# Minibinder variants against a Gammaproteobacteria FRG domain-containing protein

Target sequence: MEKENDWWALGQHHGLDTPLLDWTHSAFVALFFAFEKTKSPQTRNRVVYAINPKTCEAKSLEIQKAYTGKGRPDITEFFSPQQDENSRLVNQGGLFSRTTAGIPIEDWVSQHWAGNTSEGIMMRLLVPDSGRVECLRTLNKMNINYLTLFPDLYGASNHANTSNSIARY

Starting binder: MYEELIEIELILGKVRATIRISFYKDGKVKVELISMKADVDEETKEKNKKFIEKIIKKMEENGNNKDLKKELEELIKNILFGFAR

Co-folded model of the target and the binder:
């Protein structure tokens, strides 16, 4: 891999409570997923998470090398979904993560570093919900919407619903 | 004084920092450490605070440098400033 942004993002409204997560290299796609749901969050903030997979993979390798038990060591795995030649950007993710212990990845990070003085590991970006309409309009102008991210009947249905609920969409 | 602000939680394991990014009308950006939680010994806490302050300084420099703004700031800017016409 040549000259990649080290950070991958995920827009999630309800935290990271599943062990399998679908990350995107596009902060704009992550932002779309943070805002796509209509219901306003009680916190009044939408959340975008960012993670450094190289840092997490290095820690996982350390844990694996030291592990002598049975079963799987407590690591985080990263893997790319299989892509055909015609759909490379359609899935919007590009990178999956899985914690082998089934814990949220934020908890895995909190458990395996006392701190880190060489590079970032993970961030939570708190974005005000009040910007939802303008955010979705801007993303739509950039061709980031349900149609471009899910180019089937599901995407078309959700795009139509959004167009009905957001003026000038 | 400022038009918009965003909060970031930097997660470095048992060390967590809350950072505020403030966007001003003149296009300037200020980045400041708001709080830090560190369930670690004092030496580790101090080393991580210095690292966090270095990150904050770099974030502020990048935010005020037009050529380096695009990855993080364009996202935040487009959301928060309403994309005036």
């Amino acid at each position: 891999m040549e000259k990649e942004n080290d950070w991958w993002a995920l827009g999630q409204h309800h935290g990271l409570d599943t062990p399998l997560l679908d990350w995107t290299h596009s902060a704009f796609v992550a932002l779309f997923f943070a805002f796509e749901k209509t219901k306003s969050p009680q916190t009044r903030n939408r959340v975008v998470y960012a993670i450094n997979p190289k840092t997490c993979e290095a820690k996982s390798l350390e844990i694996q090398k030291a592990y002598t038990g049975k079963g799987r060591p407590d690591i985080t795995e990263f893997f790319s979904p299989q892509q055909d030649e015609n759909s490379r950007l359609v899935n919007q993710g590009g990178l999956f993560s899985r914690t082998t212990a089934g814990i949220p990845i934020e908890d895995w990070v909190s458990q395996h570093w006392a701190g880190n003085t060489s590079e970032g590991i993970m961030m939570r970006l708190l974005v005000p919900d009040s910007g939802r309409v303008e955010c979705l309009r801007t993303l739509n102008k950039m061709n980031i919407n349900y149609l471009t991210l899910f180019p089937d009947l599901y995407g078309a249905s959700n795009h139509a619903n959004t167009s009905n609920s957001i003026a000038r969409y | 004084m400022y038009e918009e602000l965003i909060e970031i939680e930097l997660i470095l394991g048992k060390v967590r920092a809350t950072i505020r990014i403030s966007f001003y009308k003149d296009g300037k950006v200020k980045v400041e450490l708001i709080s830090m939680k560190a369930d670690v010994d004092e030496e580790t806490k101090e080393k991580n605070k210095k690292f966090i302050e270095k990150i904050i300084k770099k974030m502020e420099e990048n935010g005020n440098n037009k050529d380096l703004k695009k990855e993080l700031e364009e996202l935040i800017k487009n959301i928060l400033f309403g994309f005036a016409r």

All structures and binding outcomes were computational predictions, and none was tested experimentally.

## Glu7Lys + Phe51Tyr

In the binder, Glu7 on the first strand made a backbone hydrogen bond with target Leu126, and helical Phe51 lay against the target's Asn116–Glu119 loop. The mutant was predicted to be neutral for binding. Lys7 kept the bond and packed on Leu126, while Tyr51 added hydrogen bonds to the backbone of target Glu119 and Gly120. Their benefit may have been offset by the cost of stripping water from the hydroxyl.

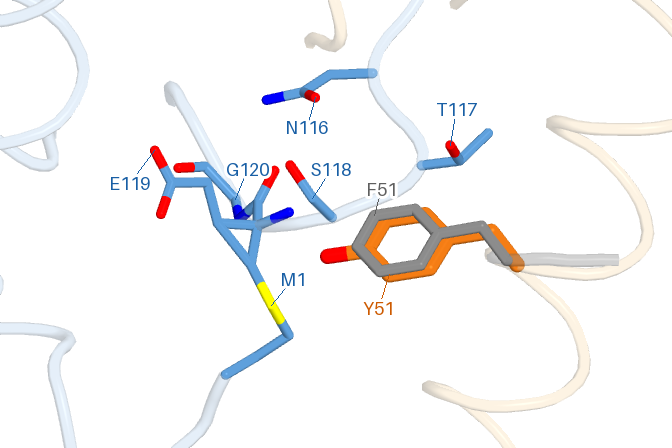
Phe51Tyr (old side chain gray, new orange) beside target residues Asn116–Gly120 (blue). Only one of the repeated predictions is pictured each time, with dashes for its possible hydrogen bonds; some don't hold up in repeat predictions, and the text doesn't count them.

## Leu10Phe + Leu75Phe

Binder Leu10 grazed target Met122 and Met123, and Leu75 had no lasting target contact. These changes were expected to leave affinity intact. Phe10 packed on Met123 but Phe75 found no partner, so the larger rings probably buried little extra surface.

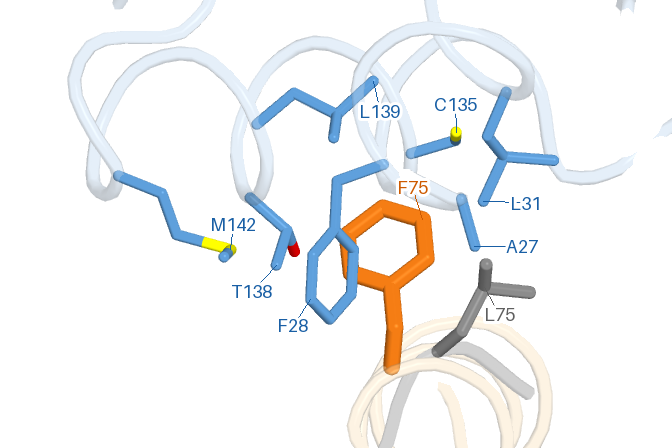
Leu75Phe with target Ala27, Phe28, Leu31 and Cys135.

## Arg16Thr + Phe51Arg

Binder Arg16 formed a salt bridge with target Glu106, and Phe51 covered the target's Asn116–Glu119 loop. The mutant was expected to weaken the complex greatly. Thr16 lost contact, Arg51 only brushed the loop, and binder Leu12 and Asn48 also lost interactions there. Removing either the charge pair or the aromatic packing could have been responsible.

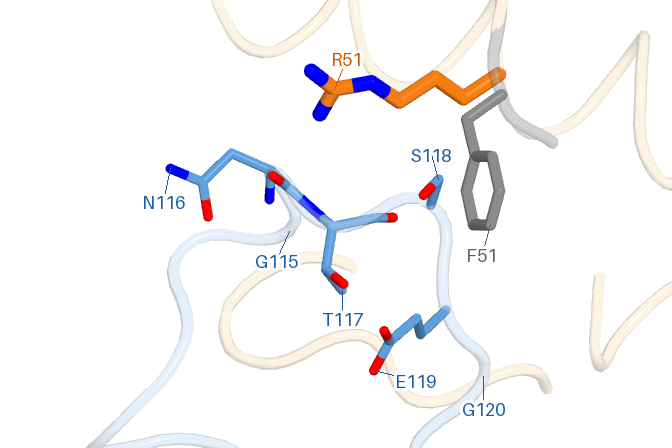
Phe51Arg beside target Gly115–Gly120.

## Val40Trp + Phe83Met

Binder Val40, in a loop, rested on target Ala114, whereas Phe83 on the fourth strand had no stable contact. The predictions marked this pair as a major loss for binding. Met83 reached target Met123, but Trp40 and binder Lys14 no longer held Ala114. Tryptophan may have been too bulky there, although an effect of Met83 could not be excluded.

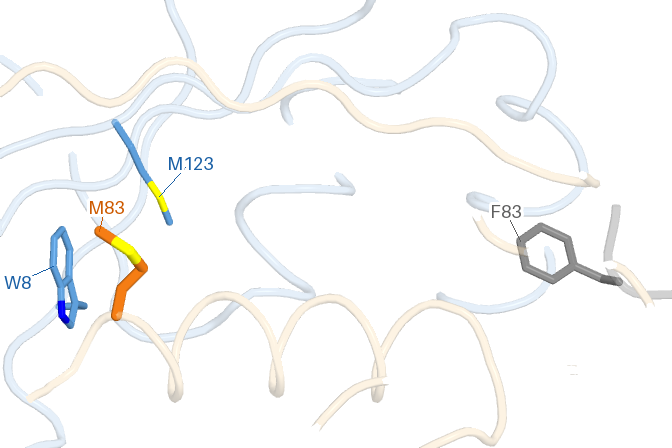
Phe83Met near target Trp8 and Met123, with the old binder superposed on the new pose.

## Glu7Met + Phe51Tyr

Binder Glu7 paired with the backbone of target Leu126, and Phe51 touched target Asn116–Glu119. Predicted affinity was essentially unchanged. Met7 packed on Leu126, and Tyr51 again bonded to the target backbone. Position 7 appeared tolerant, probably because its hydrogen bond used only main-chain atoms.

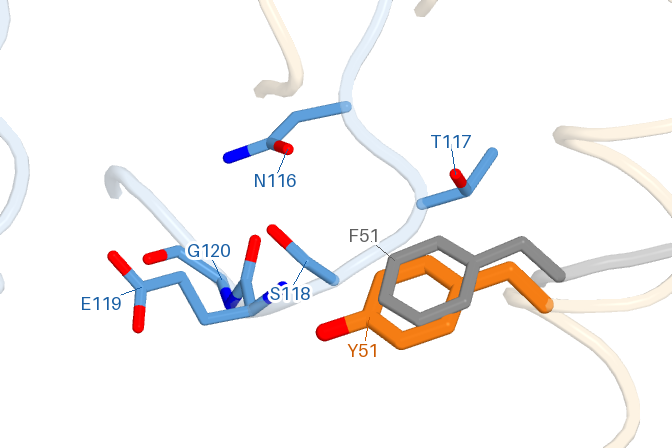
Phe51Tyr with target Asn116–Gly120.

## Asn78Gln + Leu80Ile

Binder Asn78 had no persistent contact, and Leu80 only skimmed target Pro128. These changes were expected to leave the complex about as stable as before. Gln78 stayed unengaged, while Ile80 packed on target Met123 and Leu125. Both swaps preserved side-chain character, which may explain the similar result.

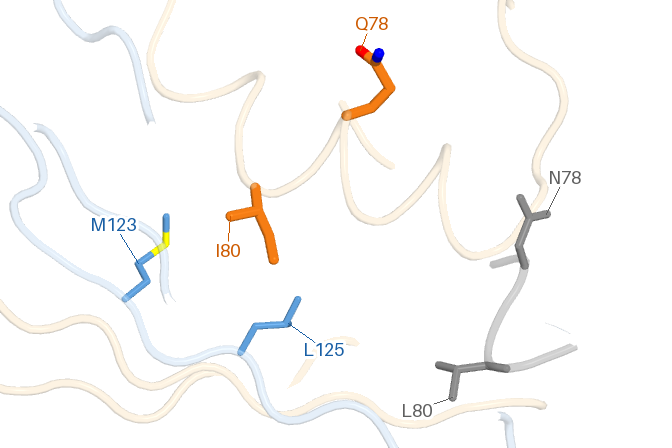
Leu80Ile and Asn78Gln with target Met123 and Leu125, the old binder overlaid on the new pose.

## Glu9Pro + Ile79Leu

Binder Glu9 held target Arg124 through both a backbone hydrogen bond and a salt bridge, and Ile79 touched target Cys135. The mutant was predicted to be far worse for binding. No reliable binding arrangement emerged. Proline, lacking both an amide hydrogen and a charge, probably disrupted the strand pairing, though it was not tested alone.

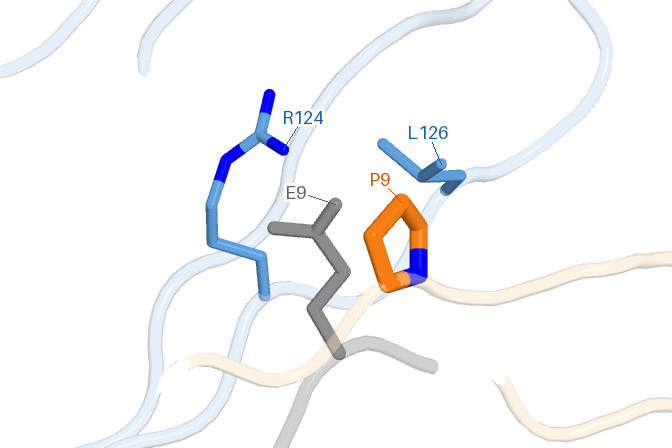
Glu9Pro near target Arg124 and Leu126, with the mutant placed on the earlier design's pose.

## Leu75Tyr + Gly82Lys

Binder Leu75 lacked a steady partner, and Gly82 lightly touched target Glu134. These changes were expected to preserve affinity. Tyr75 packed on target Val127, and Lys82 lay against target Ser130 and Gly131, bonding to the Ser130 backbone. The contacts did not explain why no gain followed.

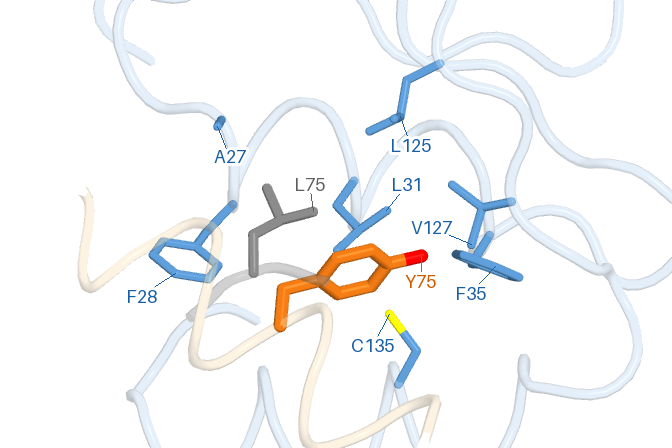
Leu75Tyr with target Phe28, Leu31, Leu125 and Val127.

## Glu7Arg + Asn48Pro

Binder Glu7 bonded to target Leu126, while helical Asn48 touched target Gly115 and bonded to the Asn116 backbone. The pair was expected to weaken the complex. Arg7 behaved like the earlier lysine and methionine, but Pro48 lost its hydrogen bond, and binder Leu12 and Lys14 lost packing nearby. Proline, which can also distort a helix, was the likelier cause.

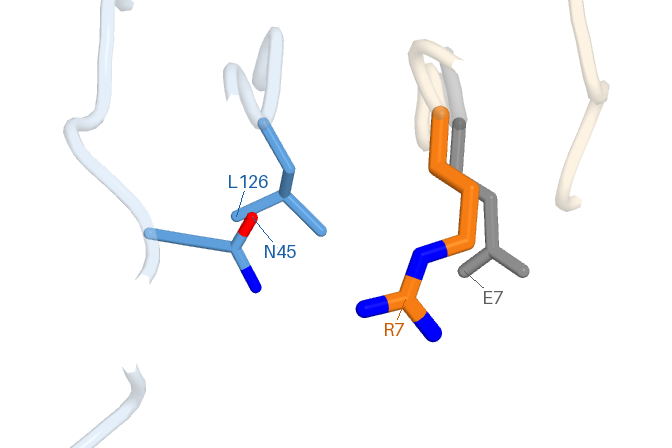
Glu7Arg beside target Asn45 and Leu126.

## Ile11Gln + Glu74Asp

Binder Ile11 packed on target Glu106, Met122 and Arg124 and paired with the Met122 backbone; Glu74 had no regular contact. The mutant was rated neutral for predicted binding. Gln11 kept the pairing and added hydrogen bonds to target Glu106, Ser110 and Ile121, while Asp74 remained free. Polar interactions perhaps compensated for lost hydrophobic packing.

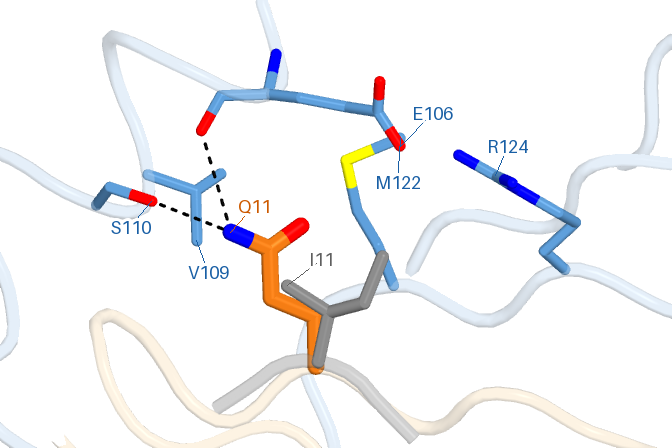
Ile11Gln among target Glu106, Val109, Ser110, Met122 and Arg124.

## Lys69Tyr + Ile76Glu

In a binder loop, Lys69 had no steady contact and Ile76 grazed target Leu125. These changes were expected to raise affinity, and the mutant became the best design so far. The binder shifted: Glu76 packed on target His25 and hydrogen-bonded with His25 and Ala27, while Tyr69 brushed target Phe28. Binder Leu72 gained Phe28, and Ile79 gained target Ala50 and Ile51. The improvement probably came from this broader footprint and could not be assigned to either change alone.

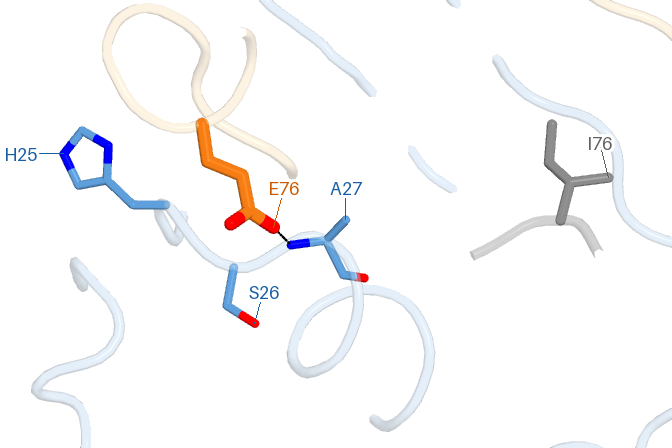
Ile76Glu beside target His25–Ala27, with the old binder superposed on the new pose.

## Leu72Met + Glu76Lys

In the design carrying Tyr69 and Glu76, binder Leu72 packed on target Ala27 and Phe28, and Glu76 bonded to target His25 and Ala27. The mutant was expected to weaken the complex. Neither Met72 nor Lys76 kept a stable contact, suggesting that the loop had lost its hold on this patch.

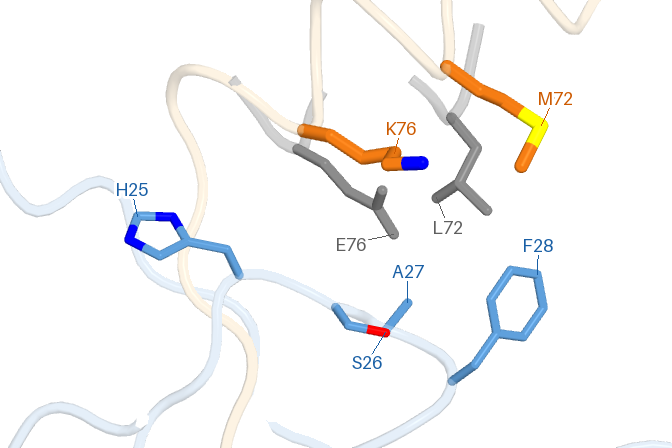
Glu76Lys and Leu72Met near target His25–Phe28.

## Gly82Thr + Arg85Asn

Binder Gly82 now paired with the backbone of target Tyr49, while Arg85 had no lasting contact. The pair was predicted to be neutral for binding. Thr82 kept the pairing, packed on target Trp23 and Tyr49, and bonded to the target's Asp22 backbone; Asn85 made only glancing contacts. Lost packing between binder Ile11 and target Arg124 may have offset these additions.

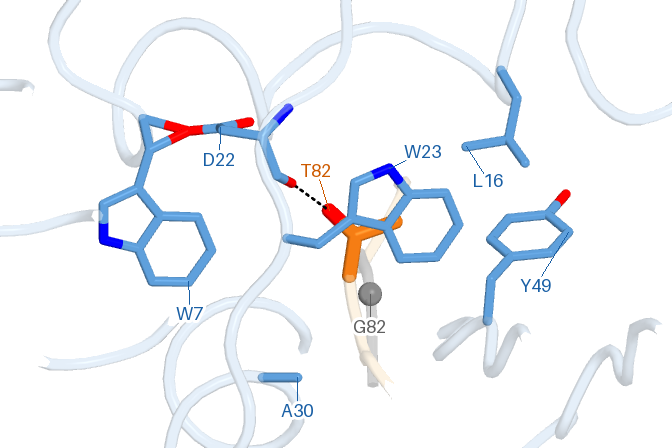
Gly82Thr with target Asp22, Trp23 and Tyr49.

## Tyr69Phe + Ala84Asp

Binder Tyr69 and Ala84 lightly touched target Phe28 and Tyr49, respectively. These changes were expected to leave affinity intact. Phe69 packed on target Ala27, Phe28 and Leu31, and Asp84 hydrogen-bonded to Tyr49. However, binder Leu72 left Phe28 and Glu76 lost its hydrogen bonds, so gains and losses probably balanced.

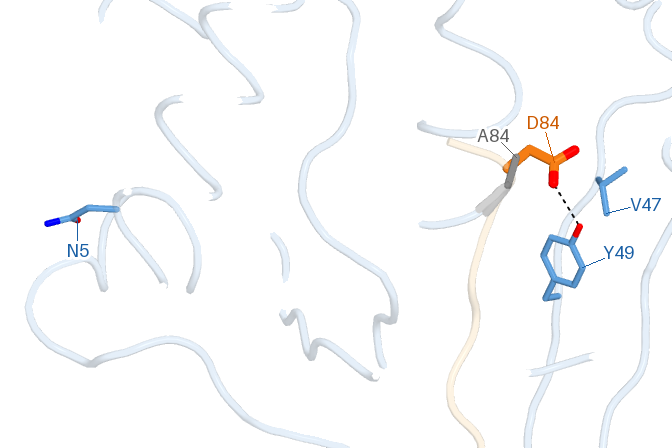
Ala84Asp beside target Val47 and Tyr49.

## Leu5Asn + Leu72Phe

Binder Leu5 skimmed target Pro128, and Leu72 rested on target Ala27 and Phe28. The mutant was expected to strengthen the complex and became the best design so far. The binder moved again, placing Phe72 on target His25 and Gly93, while Asn5 remained marginal. Binder Tyr2 gained target Glu134, Cys135 and Thr138, and binder Glu9 no longer sat near the like-charged target Glu106. Added packing and reduced repulsion plausibly helped, although the two changes were not separated.

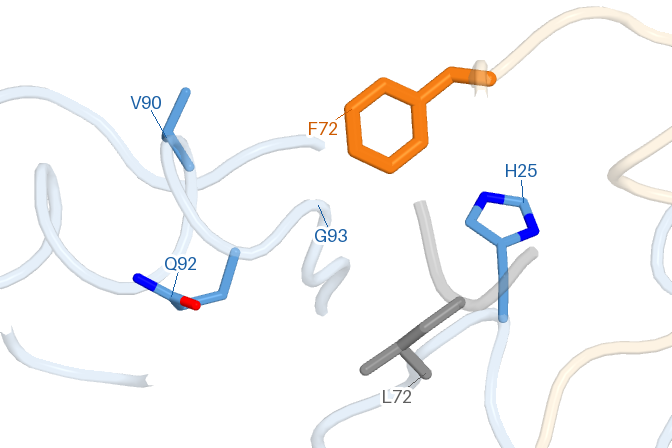
Leu72Phe near target His25, Gln92 and Gly93, the old binder overlaid on the new pose.

## Asn5Ile + Ala84Tyr

With Asn5 and Phe72 carried forward, binder Asn5 grazed target Leu126 and Pro128, and Ala84 grazed target Leu21 and Lys37. The mutant was judged neutral for predicted binding. Ile5 stayed marginal, while Tyr84 packed on target Leu20, Leu21 and Tyr49 and bonded to target Lys37 and Glu106. Binder Leu80 lost target Leu95, possibly cancelling part of the gain.

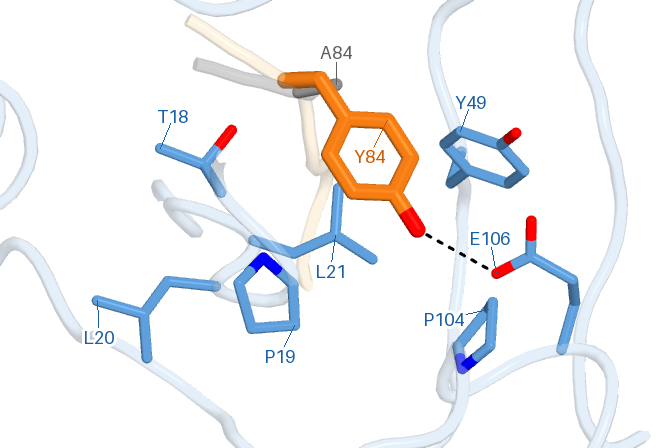
Ala84Tyr among target Leu20, Leu21, Tyr49 and Glu106.

## Gly63Ser + Asn78Ser

Binder Gly63 brushed target Phe28 and Met142, and Asn78 hydrogen-bonded to target Lys54. These changes were expected to leave affinity about the same. Ser63 still grazed Phe28, and Ser78 only skimmed target Pro53. The Lys54 bond seemed dispensable, perhaps because binder Phe72 gained packing on target Ser80 and Leu95.

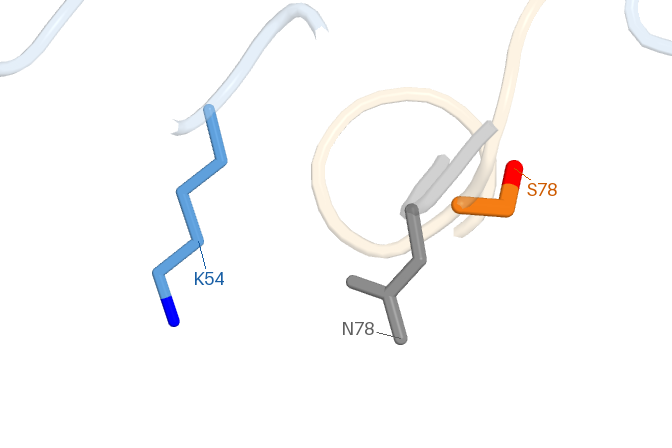
Asn78Ser beside target Lys54.

## Best design and target preferences

The best design carried Leu5Asn + Lys69Tyr + Leu72Phe + Ile76Glu. It was predicted to bind better than the starting binder, with a confidently modelled interface.

Final binder: MYEENIEIELILGKVRATIRISFYKDGKVKVELISMKADVDEETKEKNKKFIEKIIKKMEENGNNKDLYKEFEELEKNILFGFAR

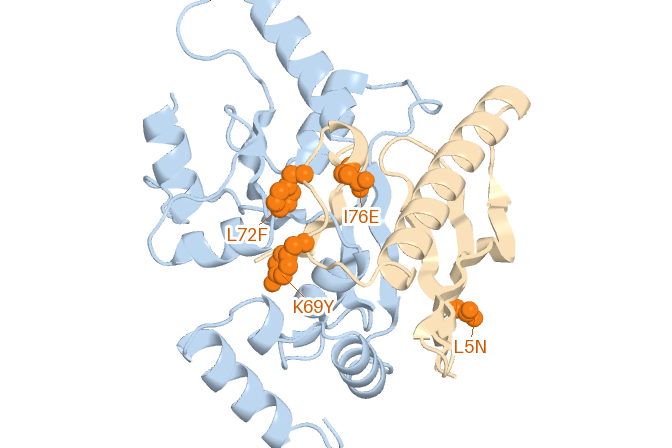
The final complex, with the target pale blue, the binder pale orange and the changed side chains as orange spheres.

The predictions favored backbone pairing of binder Glu7, Glu9 and Ile11 with target Leu126, Arg124 and Met122, supported by an acidic side chain at position 9 and hydrophobic ones at 6, 8 and 10 over target Met123, Leu125 and Val127. Position 7 accepted varied long side chains, and position 11 accepted glutamine. In the final model, binder residues 80–83 added backbone bonds to target Ile51, Thr24, Tyr49 and Asp22.

Aromatic residues were favored at binder position 51, beside the target loop leading into Met122, and were present at 2, 69 and 72, against target Cys135, Gln92 and His25, respectively. Glu76 accompanied the first improvement but had no steady contact in the final pose.

The predictions disfavored mutants with proline at binder position 9 or 48, and the pairs Arg16Thr + Phe51Arg, Val40Trp + Phe83Met and Leu72Met + Glu76Lys. Extra local contacts often brought no predicted benefit, whereas both improvements came with a repositioned binder that engaged new target surface.